# Substitutions in a minibinder against a bacterial C_GCAxxG_C_C family protein

The target is a bacterial C_GCAxxG_C_C family protein.

Target sequence: MTRSEEAGAYFLSGFSCSQAVLYVFAEEFGLSKETALKLAESFGGGMGGMGKTCGAVTAAFMVIGLKHGRVDAGDASKKEETRRVVKMFCEEFTKIYGSINCSELLECDMDTASGKKQAKDNGLFVMLCPKYVNTAVSLLEKIIYLGIEGTDLKS

Starting binder sequence: MSEELKERFGELLRNFKREEAEELAEEFLEEYKGREGEEKLAYLFRFMINSADAIKKGKYSKAKARQRKELMEEAYELAVEILR

This is the structural model for those sequences.
């Protein structure tokens, strides 16, 4: 089972998209699985259910930060690298899906009870969100571990 | 039942009419009522119907319509698995 497939399985088992993505990278970066789940909780449903940035995308930001983030306020090099990688991730995700925003991706207003019900009832959580989770994990692996940048599939 | 779904749903996709597709989905859901997977089956039918309707209405670019059709095929196969 690939890391992407594992994350998809966690999402379909009931975890949020943000939890599924962070979870499958957590231990590699010294983050306990319990802490990863709690940390990612607030980003589900497009940041606390508000339909903003997709949880798979915000969890990807967390993974990028774990890999490249500075721990010294003066480390301008790591600051700029982290932001460059985040922008590259967003560009690639947007090329595939047209947006990083949860409500735009699901084509309903996730900041309302009716929009959430529409997304659930119309199978969007079952059919769309797993793909966002899978893609976020796949892009992360390419960007972080394989060194593929600015890219298509030619690596 | 899954062979009947393949034949009838395939025909509806080629000549998609929302009302007929909704009636077909309701028929299968009524026959499947009370069994494990019923709620998921309902979600899958709604996803396929809404996706087909959006494509017919020209809502998506060519590239996005292609992506959505692939997802519809996946939804279809999941539904067939449930009905088996």
């Amino acid at each position: 089972m690939t890391r992407s497939e594992e994350a998809g399985a966690y999402f379909l088992s009931g975890f949020s998209c943000s939890q599924a993505v962070l979870y499958v990278f957590a231990e590699e970066f010294g983050l306990s699985k319990e802490t990863a789940l709690k940390l990612a909780e607030s980003f589900g449903g497009g940041m606390g259910g508000m339909g903003k940035t997709c949880g798979a995308v915000t969890a990807a930001f967390m993974v990028i930060g774990l890999k490249h983030g500075r721990v010294d306020a003066g480390d301008a090099s790591k600051k700029e690298e982290t932001r460059r990688v985040v922008k590259m991730f967003c560009e690639e995700f947007t090329k595939i899906y047209g947006s990083i925003n949860c409500s735009e991706l699901l084509e309903c207003d996730m900041d309302t009870a009716s929009g959430k019900k529409q997304a659930k009832d119309n199978g969007l959580f079952v059919m769309l969100c797993p793909k966002y989770v899978n893609t976020a994990v796949s892009l992360l692996e390419k960007i972080i571990y394989l060194g593929i940048e600015g890219t298509d599939l030619k690596s | 039942m899954s062979e009947e779904l393949k034949e009838r749903f395939g025909e509806l996709l080629r000549n998609f009419k929302r009302e007929e597709a909704e009636e077909l989905a309701e028929e299968f859901l009524e026959e499947y009522k009370g069994r494990e997977g019923e709620e998921k089956l309902a979600y899958l039918f709604r996803f396929m119907i809404n996706s087909a309707d959006a494509i017919k209405k020209g809502k998506y670019s060519k590239a996005k319509a292609r992506q959505r059709k692939e997802l519809m095929e996946e939804a279809y196969e999941l539904a067939v698995e449930i009905l088996r």

All structures and binding effects described here, however plausible, are computed predictions rather than measurements.

## Binder helix 3 and its neighbors

Step 1 introduces K56A in binder helix 3, where the lysine has no stable contact with the target. The variant is predicted to perform better than the starting design and becomes the reference, the best design so far, on which subsequent substitutions are made. A56 makes no stable contact either, but binder Y43 moves from target K120 and D121 to G123 and V126, and binder L44 leaves target M127. Any benefit appears to be indirect.

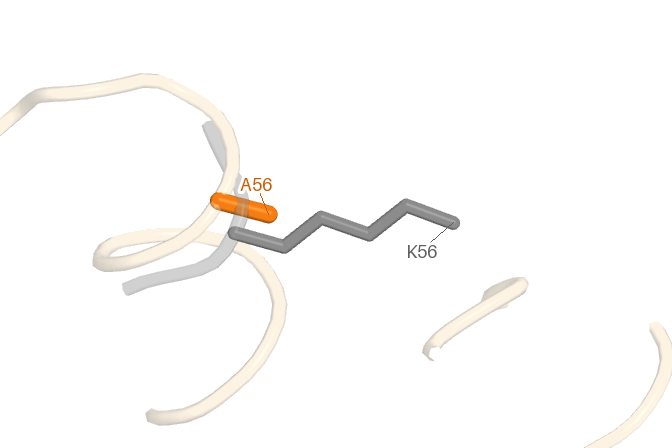
Binder substitution K56A, with the old side chain in gray and the new in orange; target residues, blue in other close-ups, are too distant to draw. Each close-up shows one of several predicted models, with close polar atoms joined by dashes; the text counts only contacts that most of the models share.

Step 2 combines Y43T, R46Q and Y60R. In the reference, Y43 rests on target G123 and V126, R46 lies against target D121 and hydrogen-bonds to its backbone, and loop residue Y60 both packs against and hydrogen-bonds to target E107. With these substitutions in the binder, predicted affinity falls sharply, and the reference stands. T43 and Q46 only graze the target's K120–G123 stretch, while R60 forms a salt bridge with E107. The new charge pair apparently cannot make up for the lost packing and hydrogen bonds, though the individual effects are unresolved.

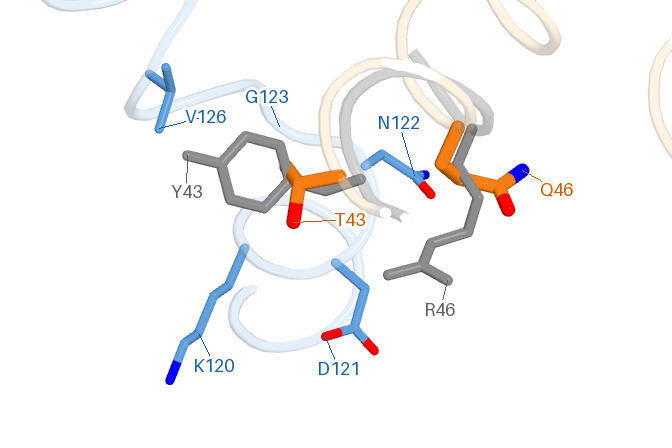
Binder Y43T and R46Q beside target K120, D121, N122, G123 and V126.

Step 3 pairs F47V in helix 3 with E74F in helix 4. Binder F47 sits against target L124, M127 and L128, and binder E74 forms a salt bridge with target K131. For this variant, computed affinity declines steeply, and both substitutions are discarded. No reliable binding arrangement emerges, so new contacts cannot be assigned. A smaller side chain on the hydrophobic patch and the loss of a charge pair could both contribute.

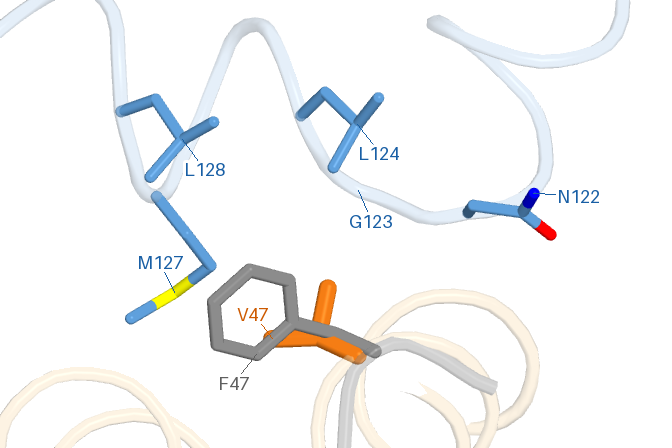
Binder F47V, overlaid on the reference pose, with target N122, G123, L124, M127 and L128.

Step 4 makes Y43Q, A54K and Q67F. Binder Y43 touches target G123 and V126, A54 has no stable partner, and Q67 in helix 4 hydrogen-bonds to the backbone of target I96. Against the target, the variant is predicted to outperform the reference, and all three substitutions are carried forward.

Q43 now hydrogen-bonds to the backbone of target K120 and touches D121, K54 forms a salt bridge with target E107, and F67 lies against target Y97, L128 and K131. Binder L44 and L71 also gain contact with target M127, and binder F47 with target G123, while binder R46 loses its packing against D121. Broader hydrophobic coverage and better charge pairing are plausible reasons, but no single substitution can be credited.

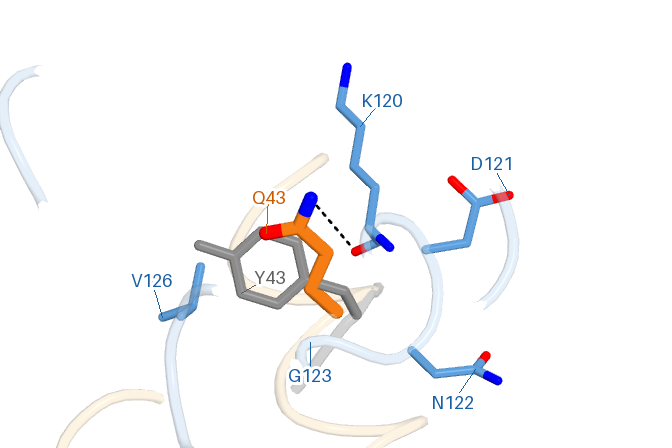
Binder Y43Q beside target K120, D121, N122, G123 and V126.

Step 5 introduces E27R in helix 2 and K40L in helix 3. Binder E27 makes no stable target contact, and K40 only brushes target V126. When the pair is put into the binder, expected affinity rises, and this variant becomes the reference. R27 remains without a partner, whereas L40 settles against V126. Leucine should suit a valine neighbor better than a charged lysine does, although a contribution from E27R cannot be excluded.

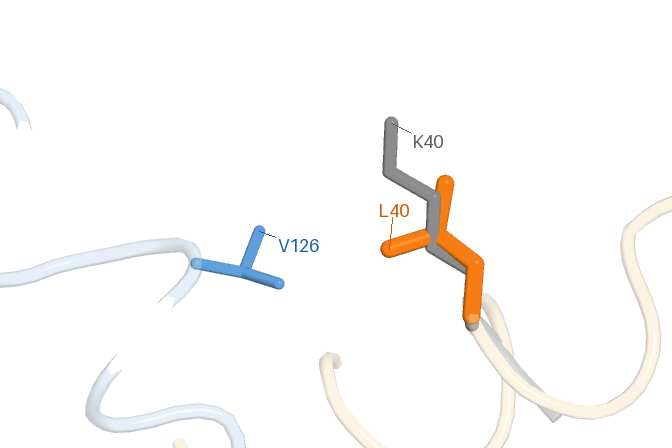
Binder K40L beside target V126.

Step 6 combines Q43F, F47V and R68K. Binder Q43 hydrogen-bonds to the target K120 backbone and touches D121 and G123. Binder F47 covers target G123, L124, M127 and L128, while binder R68 pairs with target E107 and leans on L128. Modelled affinity declines greatly, and the reference is kept. The variant cannot be placed on the target with confidence. It shares F47V with step 3, which casts suspicion on the valine, but Q43F also removes a hydrogen-bonding group and R68K shortens a charged side chain.

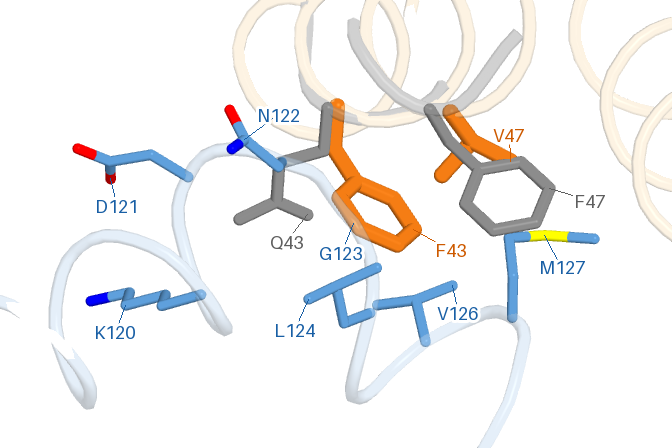
Binder Q43F and F47V, overlaid on the reference pose, with target K120–L124, V126 and M127.

## Binder helix 4 and the preceding loop

Step 7 places R68N, L71V and E74R in helix 4. Binder R68 contacts target E107 and L128, L71 rests on target M127 and K131, and E74 pairs with that same lysine. The variant is predicted to perform worse than the reference and is set aside. N68 has no stable contact, V71 keeps the leucine's partners, and R74 lies against M127, as binder L78 now does too. Losing the salt bridges from positions 68 and 74 probably outweighs the added packing.

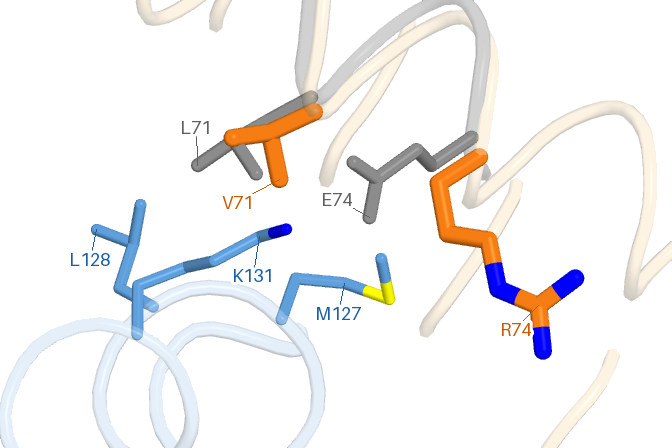
Binder L71V and E74R beside target M127, L128 and K131.

Step 8 makes the single substitution Y60N in the loop, where the tyrosine lies against target E107 and hydrogen-bonds to it. With asparagine here, predicted affinity falls sharply, so Y60 is retained. N60 finds no stable partner, the binder shifts on the target, and binder R68 loses contact with target L128. Asparagine can form hydrogen bonds, but it likely lacks the reach and ring surface that help tyrosine seat this loop.

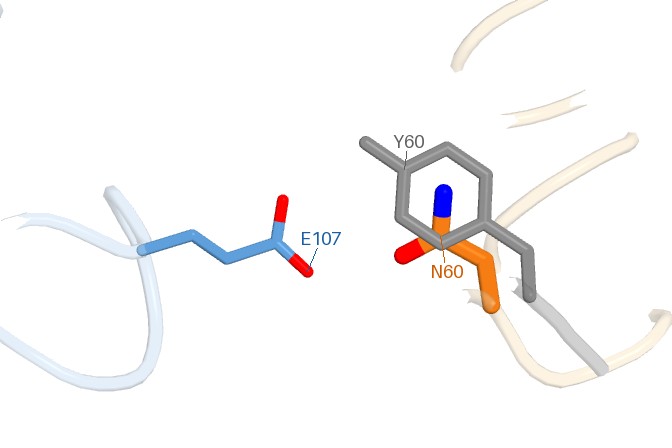
Binder Y60N beside target E107.

## Along helix 3 and the surrounding surface

Step 9 introduces L40F at the binder position that rests on target V126. Computed affinity holds about steady, and the reference keeps leucine. F40 contacts the same valine, suggesting that either hydrophobic side chain serves and the larger ring adds little.

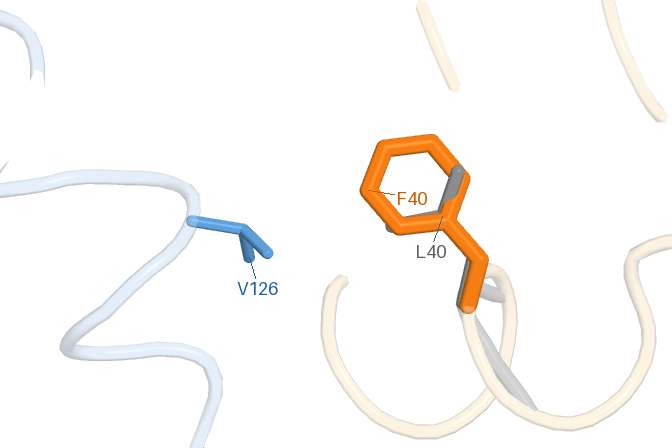
Binder L40F beside target V126.

Step 10 combines A21L, Q43R and Y76L. Binder A21 in helix 2 and Y76 in helix 4 lack stable target contacts, while Q43 hydrogen-bonds to the target K120 backbone and touches D121 and G123. The variant is predicted to perform on par with the reference and is not adopted. Neither new leucine engages the target. R43 lies against K120 and D121, without the hydrogen bond and with its positive charge near that of K120. Its packing may offset these drawbacks, or the accompanying substitutions may mask a cost.

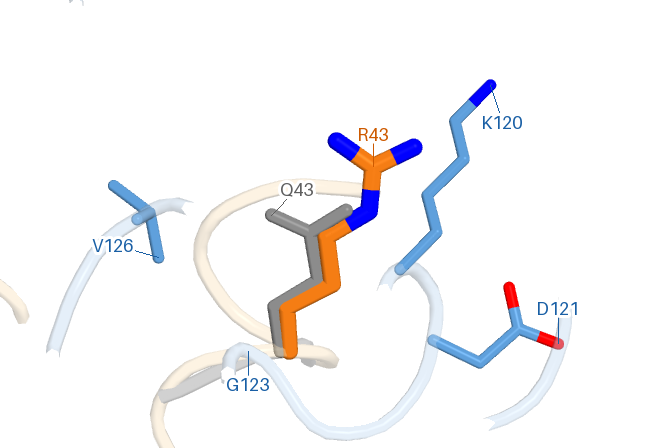
Binder Q43R beside target K120, D121, G123 and V126.

Step 11 makes S51N in helix 3 and K69R in helix 4, where neither original residue contacts the target consistently. With both in the binder, expected affinity stays roughly level, and the reference is unchanged. The replacements also find no stable partners, which probably explains the outcome. Binder F47 loses contact with target L128 at no evident cost.

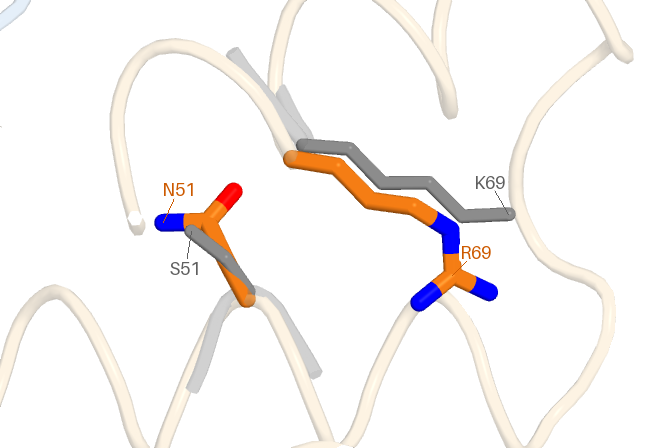
Binder S51N and K69R, with no target residue near enough to draw.

Step 12 makes F47V alone, replacing the binder ring that covers target G123, L124, M127 and L128. Predicted affinity declines steeply, and F47 stays. V47 reaches only G123 and M127. Binder L40, Q43 and A75 lose their respective packing against target V126, D121 and M127, while binder R46 gains target N122 and binder E74 and L78 gain M127. Valine seems too small to fill the patch and maintain the surrounding fit. This substitution alone carries a large penalty, so it may explain much of steps 3 and 6.

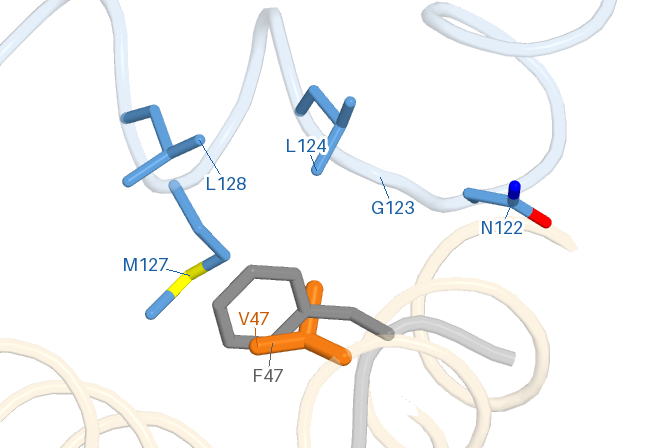
Binder F47V beside target N122, G123, L124, M127 and L128.

Step 13 pairs F47S with Y60H, changing the binder residues that contact the target's hydrophobic patch and E107, respectively. Against the target, the variant is predicted to perform far worse than the reference and is dropped. Its placement is too uncertain to assign contacts. A small polar serine is probably a poor match for the patch, and histidine may not reproduce the tyrosine's hydrogen bond, but the effects cannot be separated.

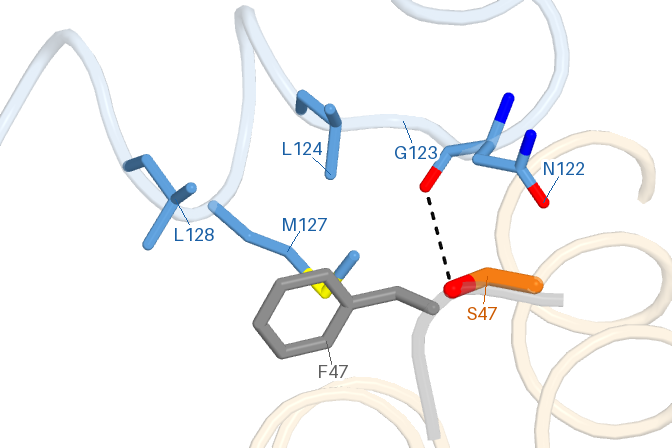
Binder F47S beside target N122, G123, L124, M127 and L128.

## Around target Y97, E107 and N122

Step 14 introduces F67A and R68E in helix 4. Binder F67 lies against target Y97, L128 and K131, and binder R68 pairs with target E107 while touching L128. When these substitutions enter the binder, modelled affinity falls, and neither is kept. A67 and E68 make no stable contacts, binder Y60 disengages from E107, and binder F47 loses target G123. Removing the ring and placing a negative charge near E107 may both loosen the interface.

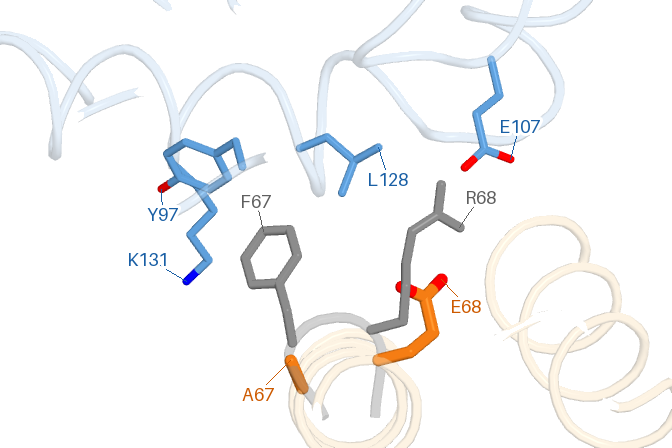
Binder F67A and R68E beside target Y97, E107, L128 and K131.

Step 15 makes R46M in helix 3, where the arginine hydrogen-bonds to the backbone of target D121. Computed affinity is essentially steady, and R46 remains. M46 instead rests against target N122, so packing may compensate for the hydrogen bond, or neither contact may contribute much.

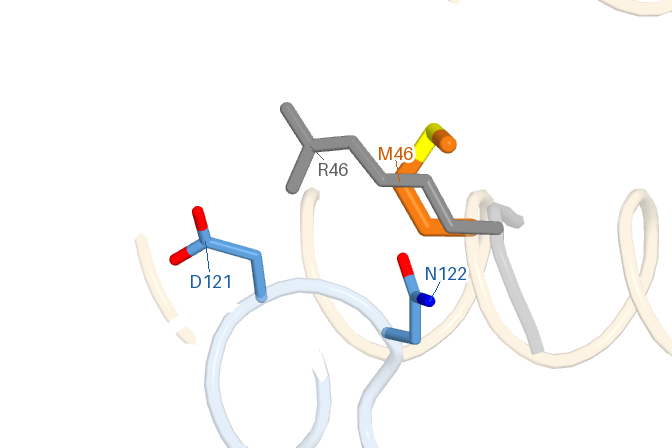
Binder R46M beside target D121 and N122.

Step 16 introduces K64R in helix 4, where the lysine forms a salt bridge with target E107. The variant is predicted to perform about as well as the reference, which is retained. R64 preserves the bridge, suggesting that either positive side chain suffices. Binder F47 again loses target L128 without an apparent penalty.

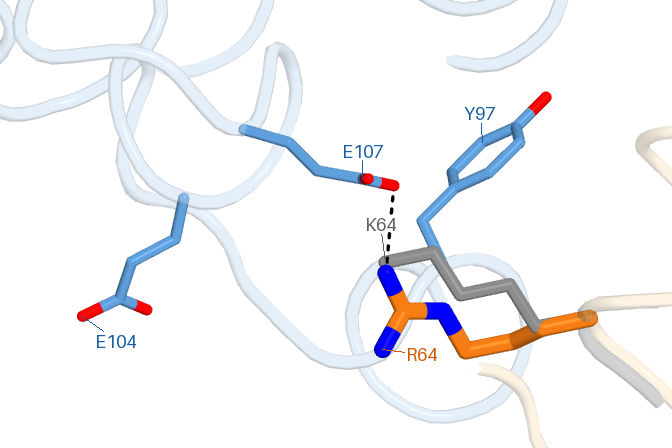
Binder K64R beside target Y97, E104 and E107.

Step 17 combines N50W and E74R. Binder N50 in helix 3 only skims target N122, while binder E74 pairs with target K131. With these substitutions in place, predicted affinity falls, and the reference stands. W50 spreads over target E107, N122 and L124, but R74 loses the salt bridge and scarcely reaches target M127. Binder Q43 leaves target D121, and binder R46 trades its hydrogen bond for packing against D121 and N122. Charge reversal near K131, shared with step 7, is a plausible cause, although the bulky tryptophan may also disturb its neighbors.

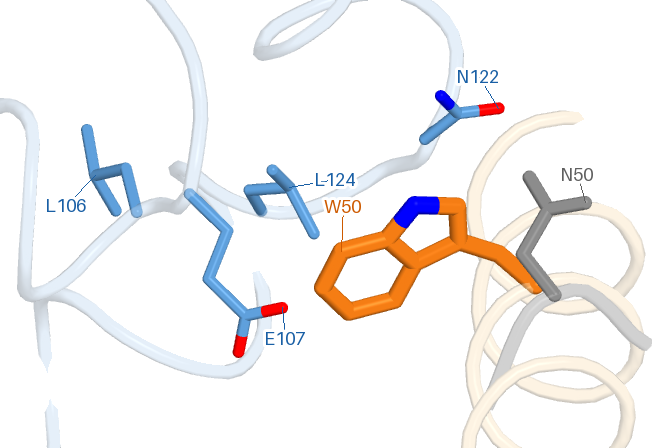
Binder N50W beside target L106, E107, N122 and L124.

## The interface as a whole

The best design overall is the reference from step 5, carrying E27R, K40L, Y43Q, A54K, K56A and Q67F. It is predicted to bind far better than the starting design, and its interface is modelled with confidence.

Final binder sequence: MSEELKERFGELLRNFKREEAEELAERFLEEYKGREGEELLAQLFRFMINSADKIAKGKYSKAKARFRKELMEEAYELAVEILR

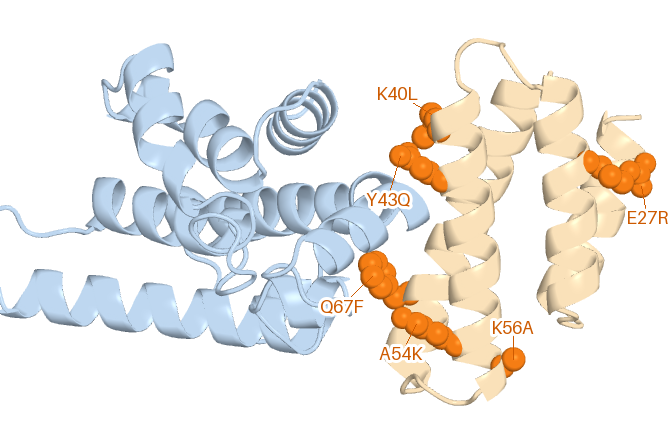
The final complex, with the target in pale blue, the binder in pale orange and side chains that differ from the start as orange spheres.

The predictions favor broad hydrophobic coverage of the target's G123–L128 stretch, centered on a large side chain, phenylalanine, at binder position 47. Around it, binder L44, L71 and A75 meet target M127, leucine or phenylalanine at position 40 meets target V126, and binder F67 extends the coverage to target Y97 and K131.

They also favor surrounding target E107 with a tyrosine at binder position 60 and positive side chains at 54, 64 and 68, and pairing target K131 with a glutamate at 74. The preferences at 54, 67, 68 and 74 are less certain because they rest on combined substitutions. Near target K120–N122, longer side chains appear to have some latitude: glutamine or arginine at binder position 43, and arginine or methionine at 46.

The clearest changes to avoid, on these predictions, are shrinking binder F47 and replacing Y60 with a short polar residue. Reversing the charge at 68 or 74 also appears unfavorable.